Biochemist: The target is the competence/damage-inducible domain protein CinA from Mobiluncus mulieris, possibly a single domain of it. Its sequence is: MNSTTPKPDEPNLGEAMDSPQLVATLLAQLARRGWKLAGAESLTGGMITSTIVDVPGASEVLLGGVVTYTDAIKNQVLGVSETLLETYTAYSGECALAMAAGARKLFGAEIAFAATGVAGPGSDQGFNPGIGFVACVSPSSSRIRSLRLPADWERGRIREAFTRAALDLIHEVLATDTGRNPVLGLPR
The binder is a nanobody of 124 residues, numbered straight along the chain. The starting sequence is: QVQLVESGGGLVQAGDSLRVSCAGSGFAFSIAGMGWFRQAPGKEREFVASISFDGSANYADSVRGRFTISRDNAESMMYLQMNSLKPEDTAVYYCAADLTGTGVATRESDYDYWGQGTQVTVSS
Where does it sit?

Structural biologist: It covers a mixed surface. Target helices supply Thr83, Leu84, Tyr88, Glu94, Leu97, Ala101, Arg104 and Lys105; a strand supplies Val137 and Ser142; loops supply Gly79 to Ser81 and Ser138 to Ser141. So there are greasy patches, a positive corner and exposed loop backbone. The structures and the effects on binding alike come from a prediction model; they are reasonable guesses, not measurements.

Biochemist: The first round changes Asp54→Lys in CDR2. What does Asp54 do?

Structural biologist: It only grazes the target's Thr83. The change is predicted to be harmless, with no real gain, so the reference stays the starting design. Lys54 lies against target Thr83 and Thr87, while the binder's Tyr113 loses its packing on target Pro139. Perhaps the small gain and small loss cancel.

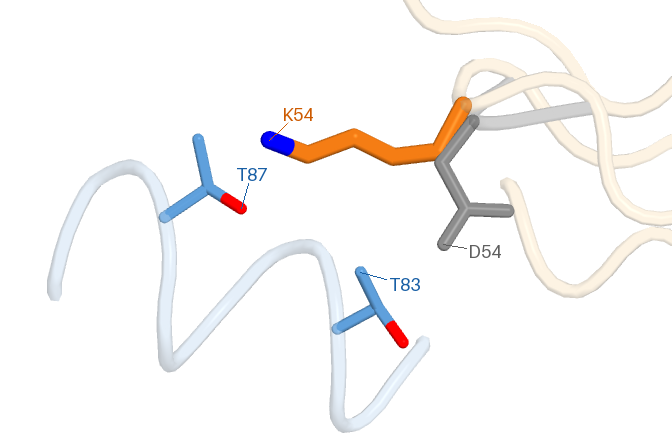
Asp54→Lys beside target Thr83 and Thr87, with the old side chain gray, the new one orange and the target's residues blue. Here and below, any dashes link polar atoms that lie close in one sampled model; only those that persist from model to model count as bonds in the text.

Biochemist: Next, three changes together: Ala28→Gly in CDR1, with Thr100→Arg and Tyr111→Leu in CDR3.

Structural biologist: Ala28 brushes target Leu97, and Tyr111 brushes target Lys105. Thr100 does more: its side chain hydrogen-bonds to the backbone of target Gly79 and packs on Gly79 and Ala101, while its own backbone pairs with target Ser81. The trio is predicted to destabilize the complex severely, and the reference is unchanged. Arg100 keeps the backbone pairing but loses the side-chain hydrogen bond and sits near target Lys105. Two positive charges close together are a likely part of the problem, though the round can't separate the three changes.

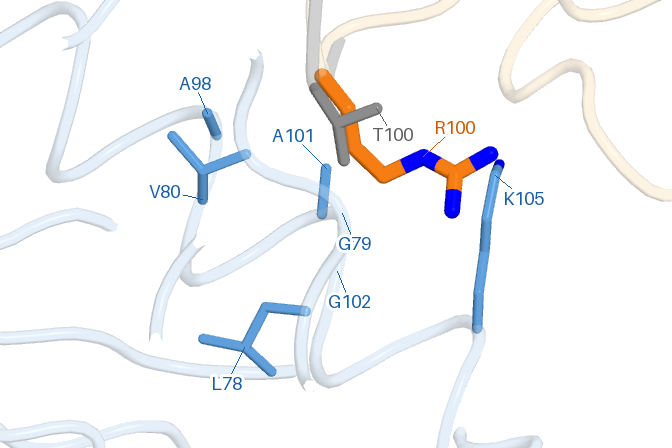
Thr100→Arg, with target Leu78, Gly79, Val80, Ala98, Ala101, Gly102 and Lys105.

Biochemist: Now Leu99→Gly and Asp112→Ser, both in CDR3.

Structural biologist: Leu99 fills a greasy patch of target Leu97, Ala101 and Val137. Asp112 forms salt bridges with target Arg104 and Lys105. Computed binding goes down sharply, and the starting design remains the reference. The model finds no placement it trusts for the variant, so there are no new contacts to read. Losing a greasy side chain and a negative charge at once plausibly accounts for it, in unknown shares.

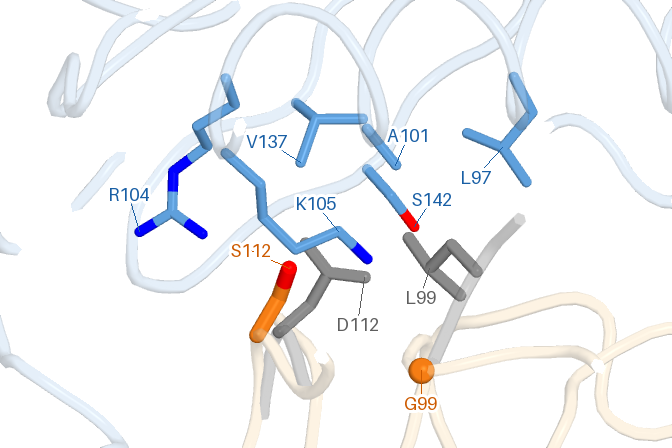
Leu99→Gly and Asp112→Ser laid onto the earlier design's pose, near target Leu97, Ala101, Arg104, Lys105, Val137 and Ser142.

Biochemist: The next round joins Gly26→Ile in CDR1 to Asp110→Leu and Asp112→Asn in CDR3.

Structural biologist: Gly26 merely skims target Ser142. Asp110 hydrogen-bonds to target Lys105 through its backbone, and Asp112 holds the salt bridges just described. Together the changes are expected to reduce affinity drastically; the reference stands. Again the new pose is too uncertain to interpret. One plausible factor is the removal of two negative charges beside a positively charged patch.

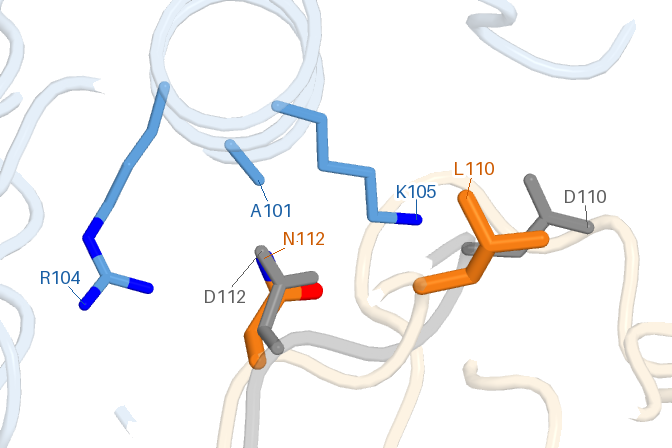
Asp110→Leu and Asp112→Asn, with target Ala101, Arg104 and Lys105.

Biochemist: What about Ile31→Gln in CDR1 with Asp110→Glu in CDR3?

Structural biologist: Ile31 rests on target Tyr88 and Glu94, and Asp110 makes its backbone hydrogen bond to Lys105. The pair is predicted to be very harmful, so nothing is carried forward. No dependable pose emerges. Glutamine is more polar than isoleucine and may suit the side of Tyr88 less well, but Asp110→Glu could share the blame even though it keeps the charge.

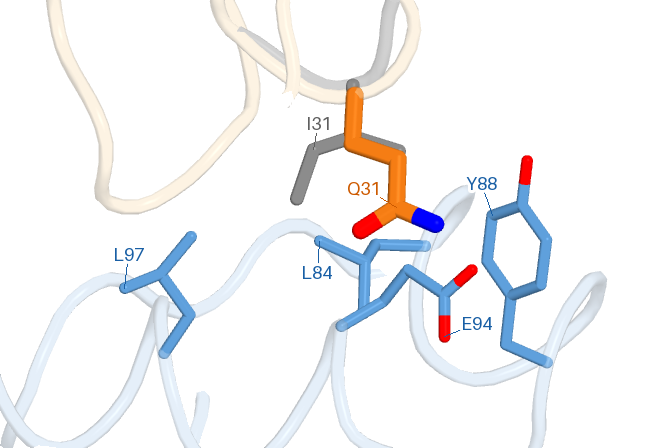
Ile31→Gln laid onto the earlier design's pose, near target Leu84, Tyr88, Glu94 and Leu97.

Biochemist: Then Phe27→Tyr in CDR1, Phe53→Leu in CDR2 and Tyr111→Ser in CDR3.

Structural biologist: Phe27 and Tyr111 have only marginal contact, with target Ser142 and Lys105 respectively. Phe53 packs on target Thr83 and Leu84. The combination is predicted to destabilize the complex, less drastically than the previous few, and the reference holds. Leu53 still covers Leu84 but no longer Thr83, and the other two positions lose their faint contacts. The smaller, non-aromatic side chain at 53 may matter, but this round doesn't isolate it.

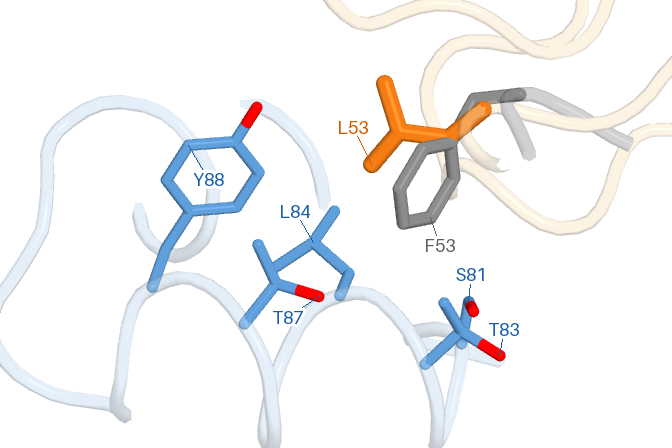
Phe53→Leu, with target Ser81, Thr83, Leu84, Thr87 and Tyr88.

Biochemist: Asp54→Lys returns, now with Gly103→Asp and Ser109→Lys in CDR3.

Structural biologist: Asp54 and Ser109 lie at the edge of contact, near target Thr83 and Lys105, and Gly103 has no lasting contact. This set is predicted to stabilize the complex, so all three changes enter the reference. Lys54 packs on Thr83, Asp103 just reaches Thr83, and the backbone of the binder's Gly101 gains a hydrogen bond to target Ser81. That extra bond may help. Lys54 alone was roughly neutral, so the benefit can't be pinned on it.

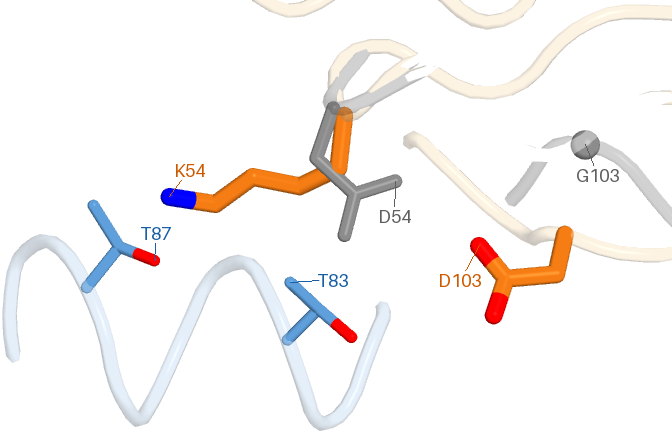
Asp54→Lys and Gly103→Asp near target Thr83 and Thr87.

Biochemist: With those in place, a single change in CDR1: Ala28→Leu. Ala28 just touches target Leu97.

Structural biologist: Computed binding goes up, and Leu28 joins the reference. It packs on target Leu97 and on Glu94. The larger greasy side chain probably buries more surface against Leu97, and here no other change competes for the credit.

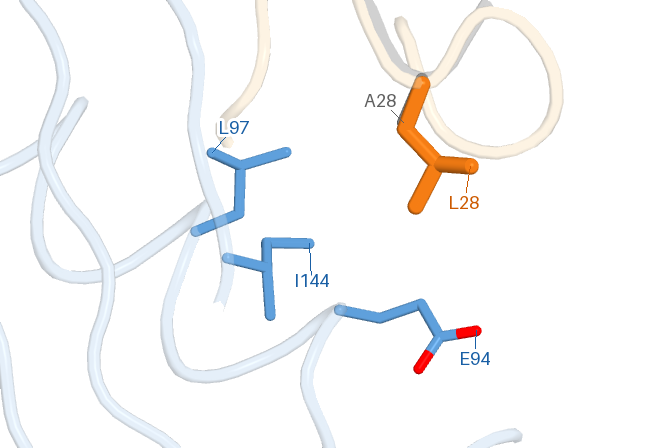
Ala28→Leu beside target Glu94, Leu97 and Ile144.

Biochemist: Next come Ile31→Phe in CDR1 and Asp112→His with Tyr113→Pro in CDR3.

Structural biologist: Ile31 packs on target Tyr88 and Glu94. Asp112 now pairs with Lys105 alone. Tyr113 uses its side chain to hydrogen-bond to the backbone of target Ser138 and Ser141, and it packs on Pro139. The three changes are expected to reduce affinity heavily, leaving the reference as it was. The variant has no reliable pose. Proline can't replace tyrosine's hydrogen bonds, and histidine lacks aspartate's negative charge; either could contribute.

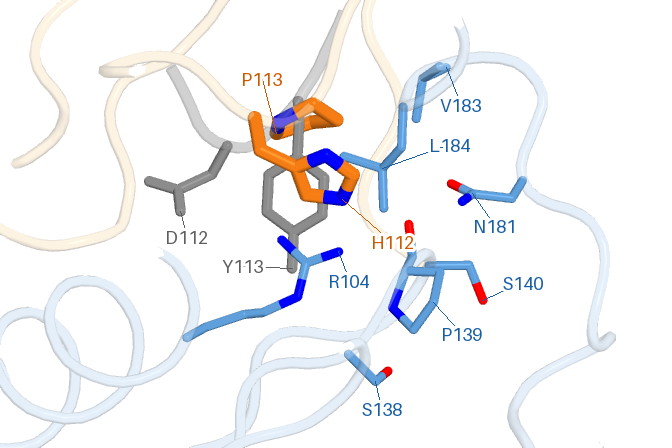
Asp112→His and Tyr113→Pro laid onto the earlier design's pose, near target Arg104, Ser138, Pro139, Ser140, Asn181, Val183 and Leu184.

Biochemist: Now Gly33→Thr in CDR1 and Thr102→Ser in CDR3.

Structural biologist: Gly33 has no steady target contact, and Thr102 only skims target Ser81. The pair is predicted to be helpful, and both changes are carried forward. Neither new residue touches the target more than the old one did. Elsewhere, the binder's Ile31 gains packing on target Leu84 while Leu99 gives up Val137. Those shifts don't clearly explain the improvement.

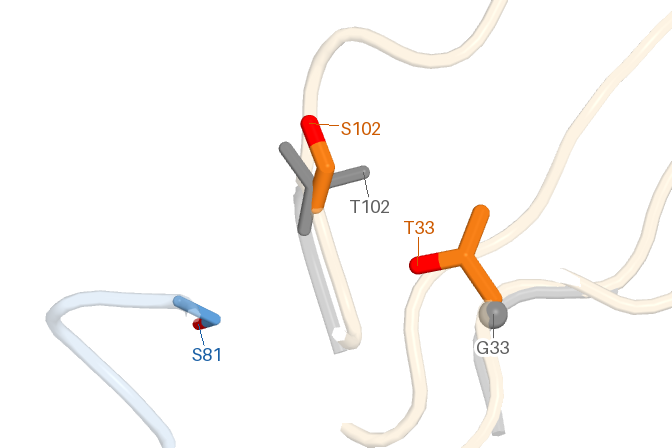
Gly33→Thr and Thr102→Ser, with target Ser81.

Biochemist: The following round changes Asp98→Gly and Tyr113→Lys, both in CDR3.

Structural biologist: Asp98 forms a salt bridge with target Lys105, and Tyr113 still holds the 138 to 141 loop. The double change is predicted to be severely harmful, so the reference stays put. No trustworthy contacts remain to describe. Glycine removes the charge that pairs with Lys105, and lysine removes the aromatic ring; the two losses can't be weighed separately.

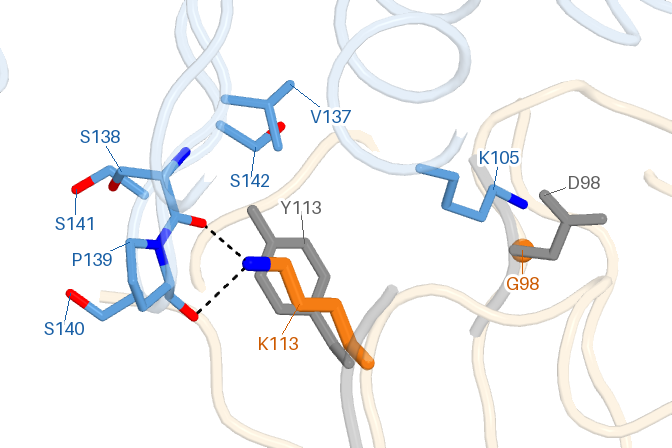
Asp98→Gly and Tyr113→Lys near target Lys105, Val137, Ser138, Pro139, Ser140, Ser141 and Ser142.

Biochemist: Tyr111→Arg alone, then. Tyr111 has slight contact with target Lys105.

Structural biologist: This one is predicted to destabilize the complex, and Tyr111 is kept. Arg111 has no lasting contact with the target. Its positive charge may be unwelcome near Lys105, but the contacts are too thin to settle the cause.

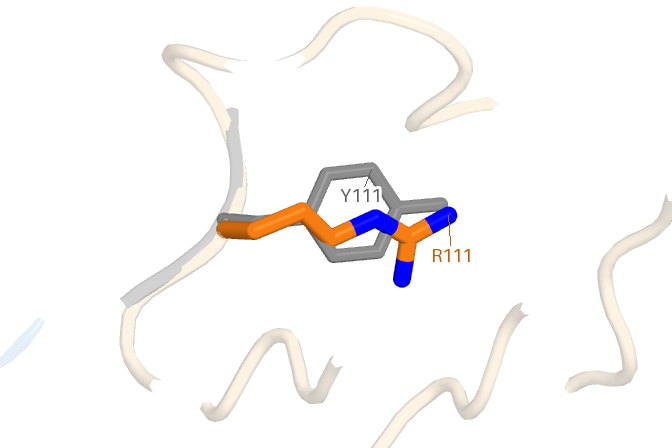
Tyr111→Arg, with no target residue close enough to be drawn.

Biochemist: And Tyr113→Gly alone?

Structural biologist: Computed binding goes down, and the reference is unchanged. Gly113 loses both the hydrogen bonds to the target's Ser138 and Ser141 backbone and the packing on Pro139. Val2 and Leu4 of the binder pick up packing around target Val183 and Leu184, evidently not enough to compensate. The missing tyrosine side chain is the likely reason.

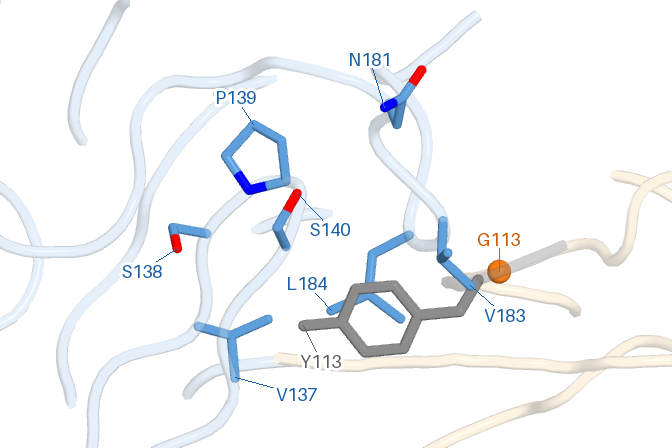
Tyr113→Gly near target Val137, Ser138, Pro139, Ser140, Asn181, Val183 and Leu184.

Biochemist: Thr100→Ala is also a single change, at the residue that bonds to target Gly79 and Ser81.

Structural biologist: It is expected to reduce affinity, so Thr100 stays. Ala100 keeps the backbone pairing with Ser81 but loses the side-chain hydrogen bond to Gly79 and the packing on Gly79 and Ala101. Asp103 gains a hydrogen bond to target Thr83, yet the overall prediction still falls. Losing threonine's hydroxyl is a reasonable explanation.

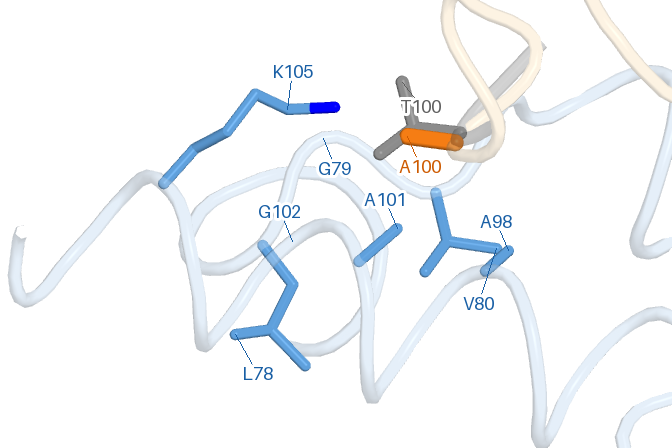
Thr100→Ala, with target Leu78, Gly79, Val80, Ala98, Ala101, Gly102 and Lys105.

Biochemist: Consider Gly26→Leu in CDR1, Phe53→Trp in CDR2 and Leu99→Ile in CDR3.

Structural biologist: Gly26 grazes target Ser142, Phe53 packs on Thr83, Leu84 and Tyr88, and Leu99 packs on Leu97 and Ala101. The set is predicted to be very harmful, and the reference survives intact. Oddly, Trp53 adds a hydrogen bond to Thr83 and packing on Thr87, and Ile99 regains Val137. Leu26 finds no steady contact. The listed contacts don't explain the drop, and no single change can be blamed.

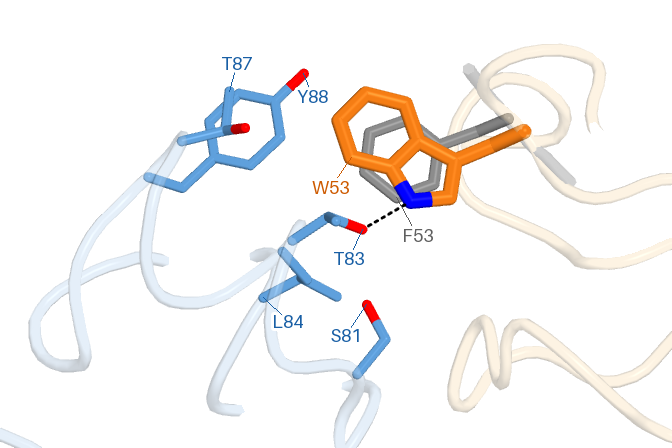
Phe53→Trp, with target Ser81, Thr83, Leu84, Thr87 and Tyr88.

Biochemist: So which design comes out on top?

Structural biologist: The reference with Leu28, Thr33, Lys54, Ser102, Asp103 and Lys109, predicted to bind far better than the start. Its sequence is: QVQLVESGGGLVQAGDSLRVSCAGSGFLFSIATMGWFRQAPGKEREFVASISFKGSANYADSVRGRFTISRDNAESMMYLQMNSLKPEDTAVYYCAADLTGSDVATREKDYDYWGQGTQVTVSS

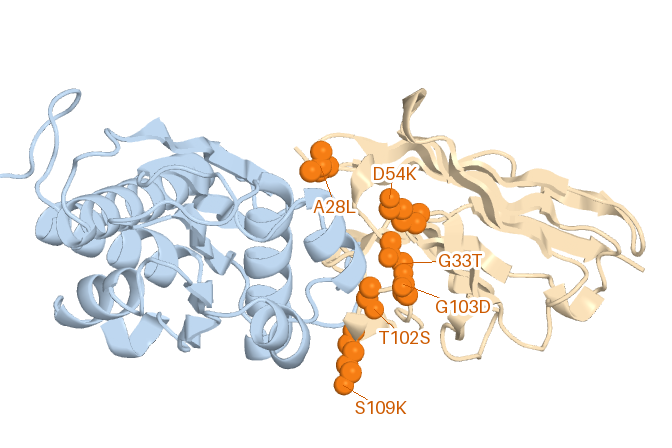
The whole final complex, with the target pale blue, the binder pale orange and the side chains that differ from the start as orange spheres.

Biochemist: What does this target want from a binder?

Structural biologist: The predictions favor greasy side chains over the helices: leucine at 28, supported by a single change, and isoleucine at 31, phenylalanine at 53 and leucine at 99, where every alternative came in a losing combination. Near Lys105 they favor aspartate at 98 and 112, again with that doubt, and they disfavor arginine at 111. For the target's loops, they favor threonine at 100 and tyrosine at 113, whose side chains bond to exposed backbone; single changes support both. Gly26 is best left alone, since both bulky replacements sat in badly losing sets. The gains from 54, 103 and 109 together, and from 33 and 102 together, are best kept as groups, because their individual shares are unknown.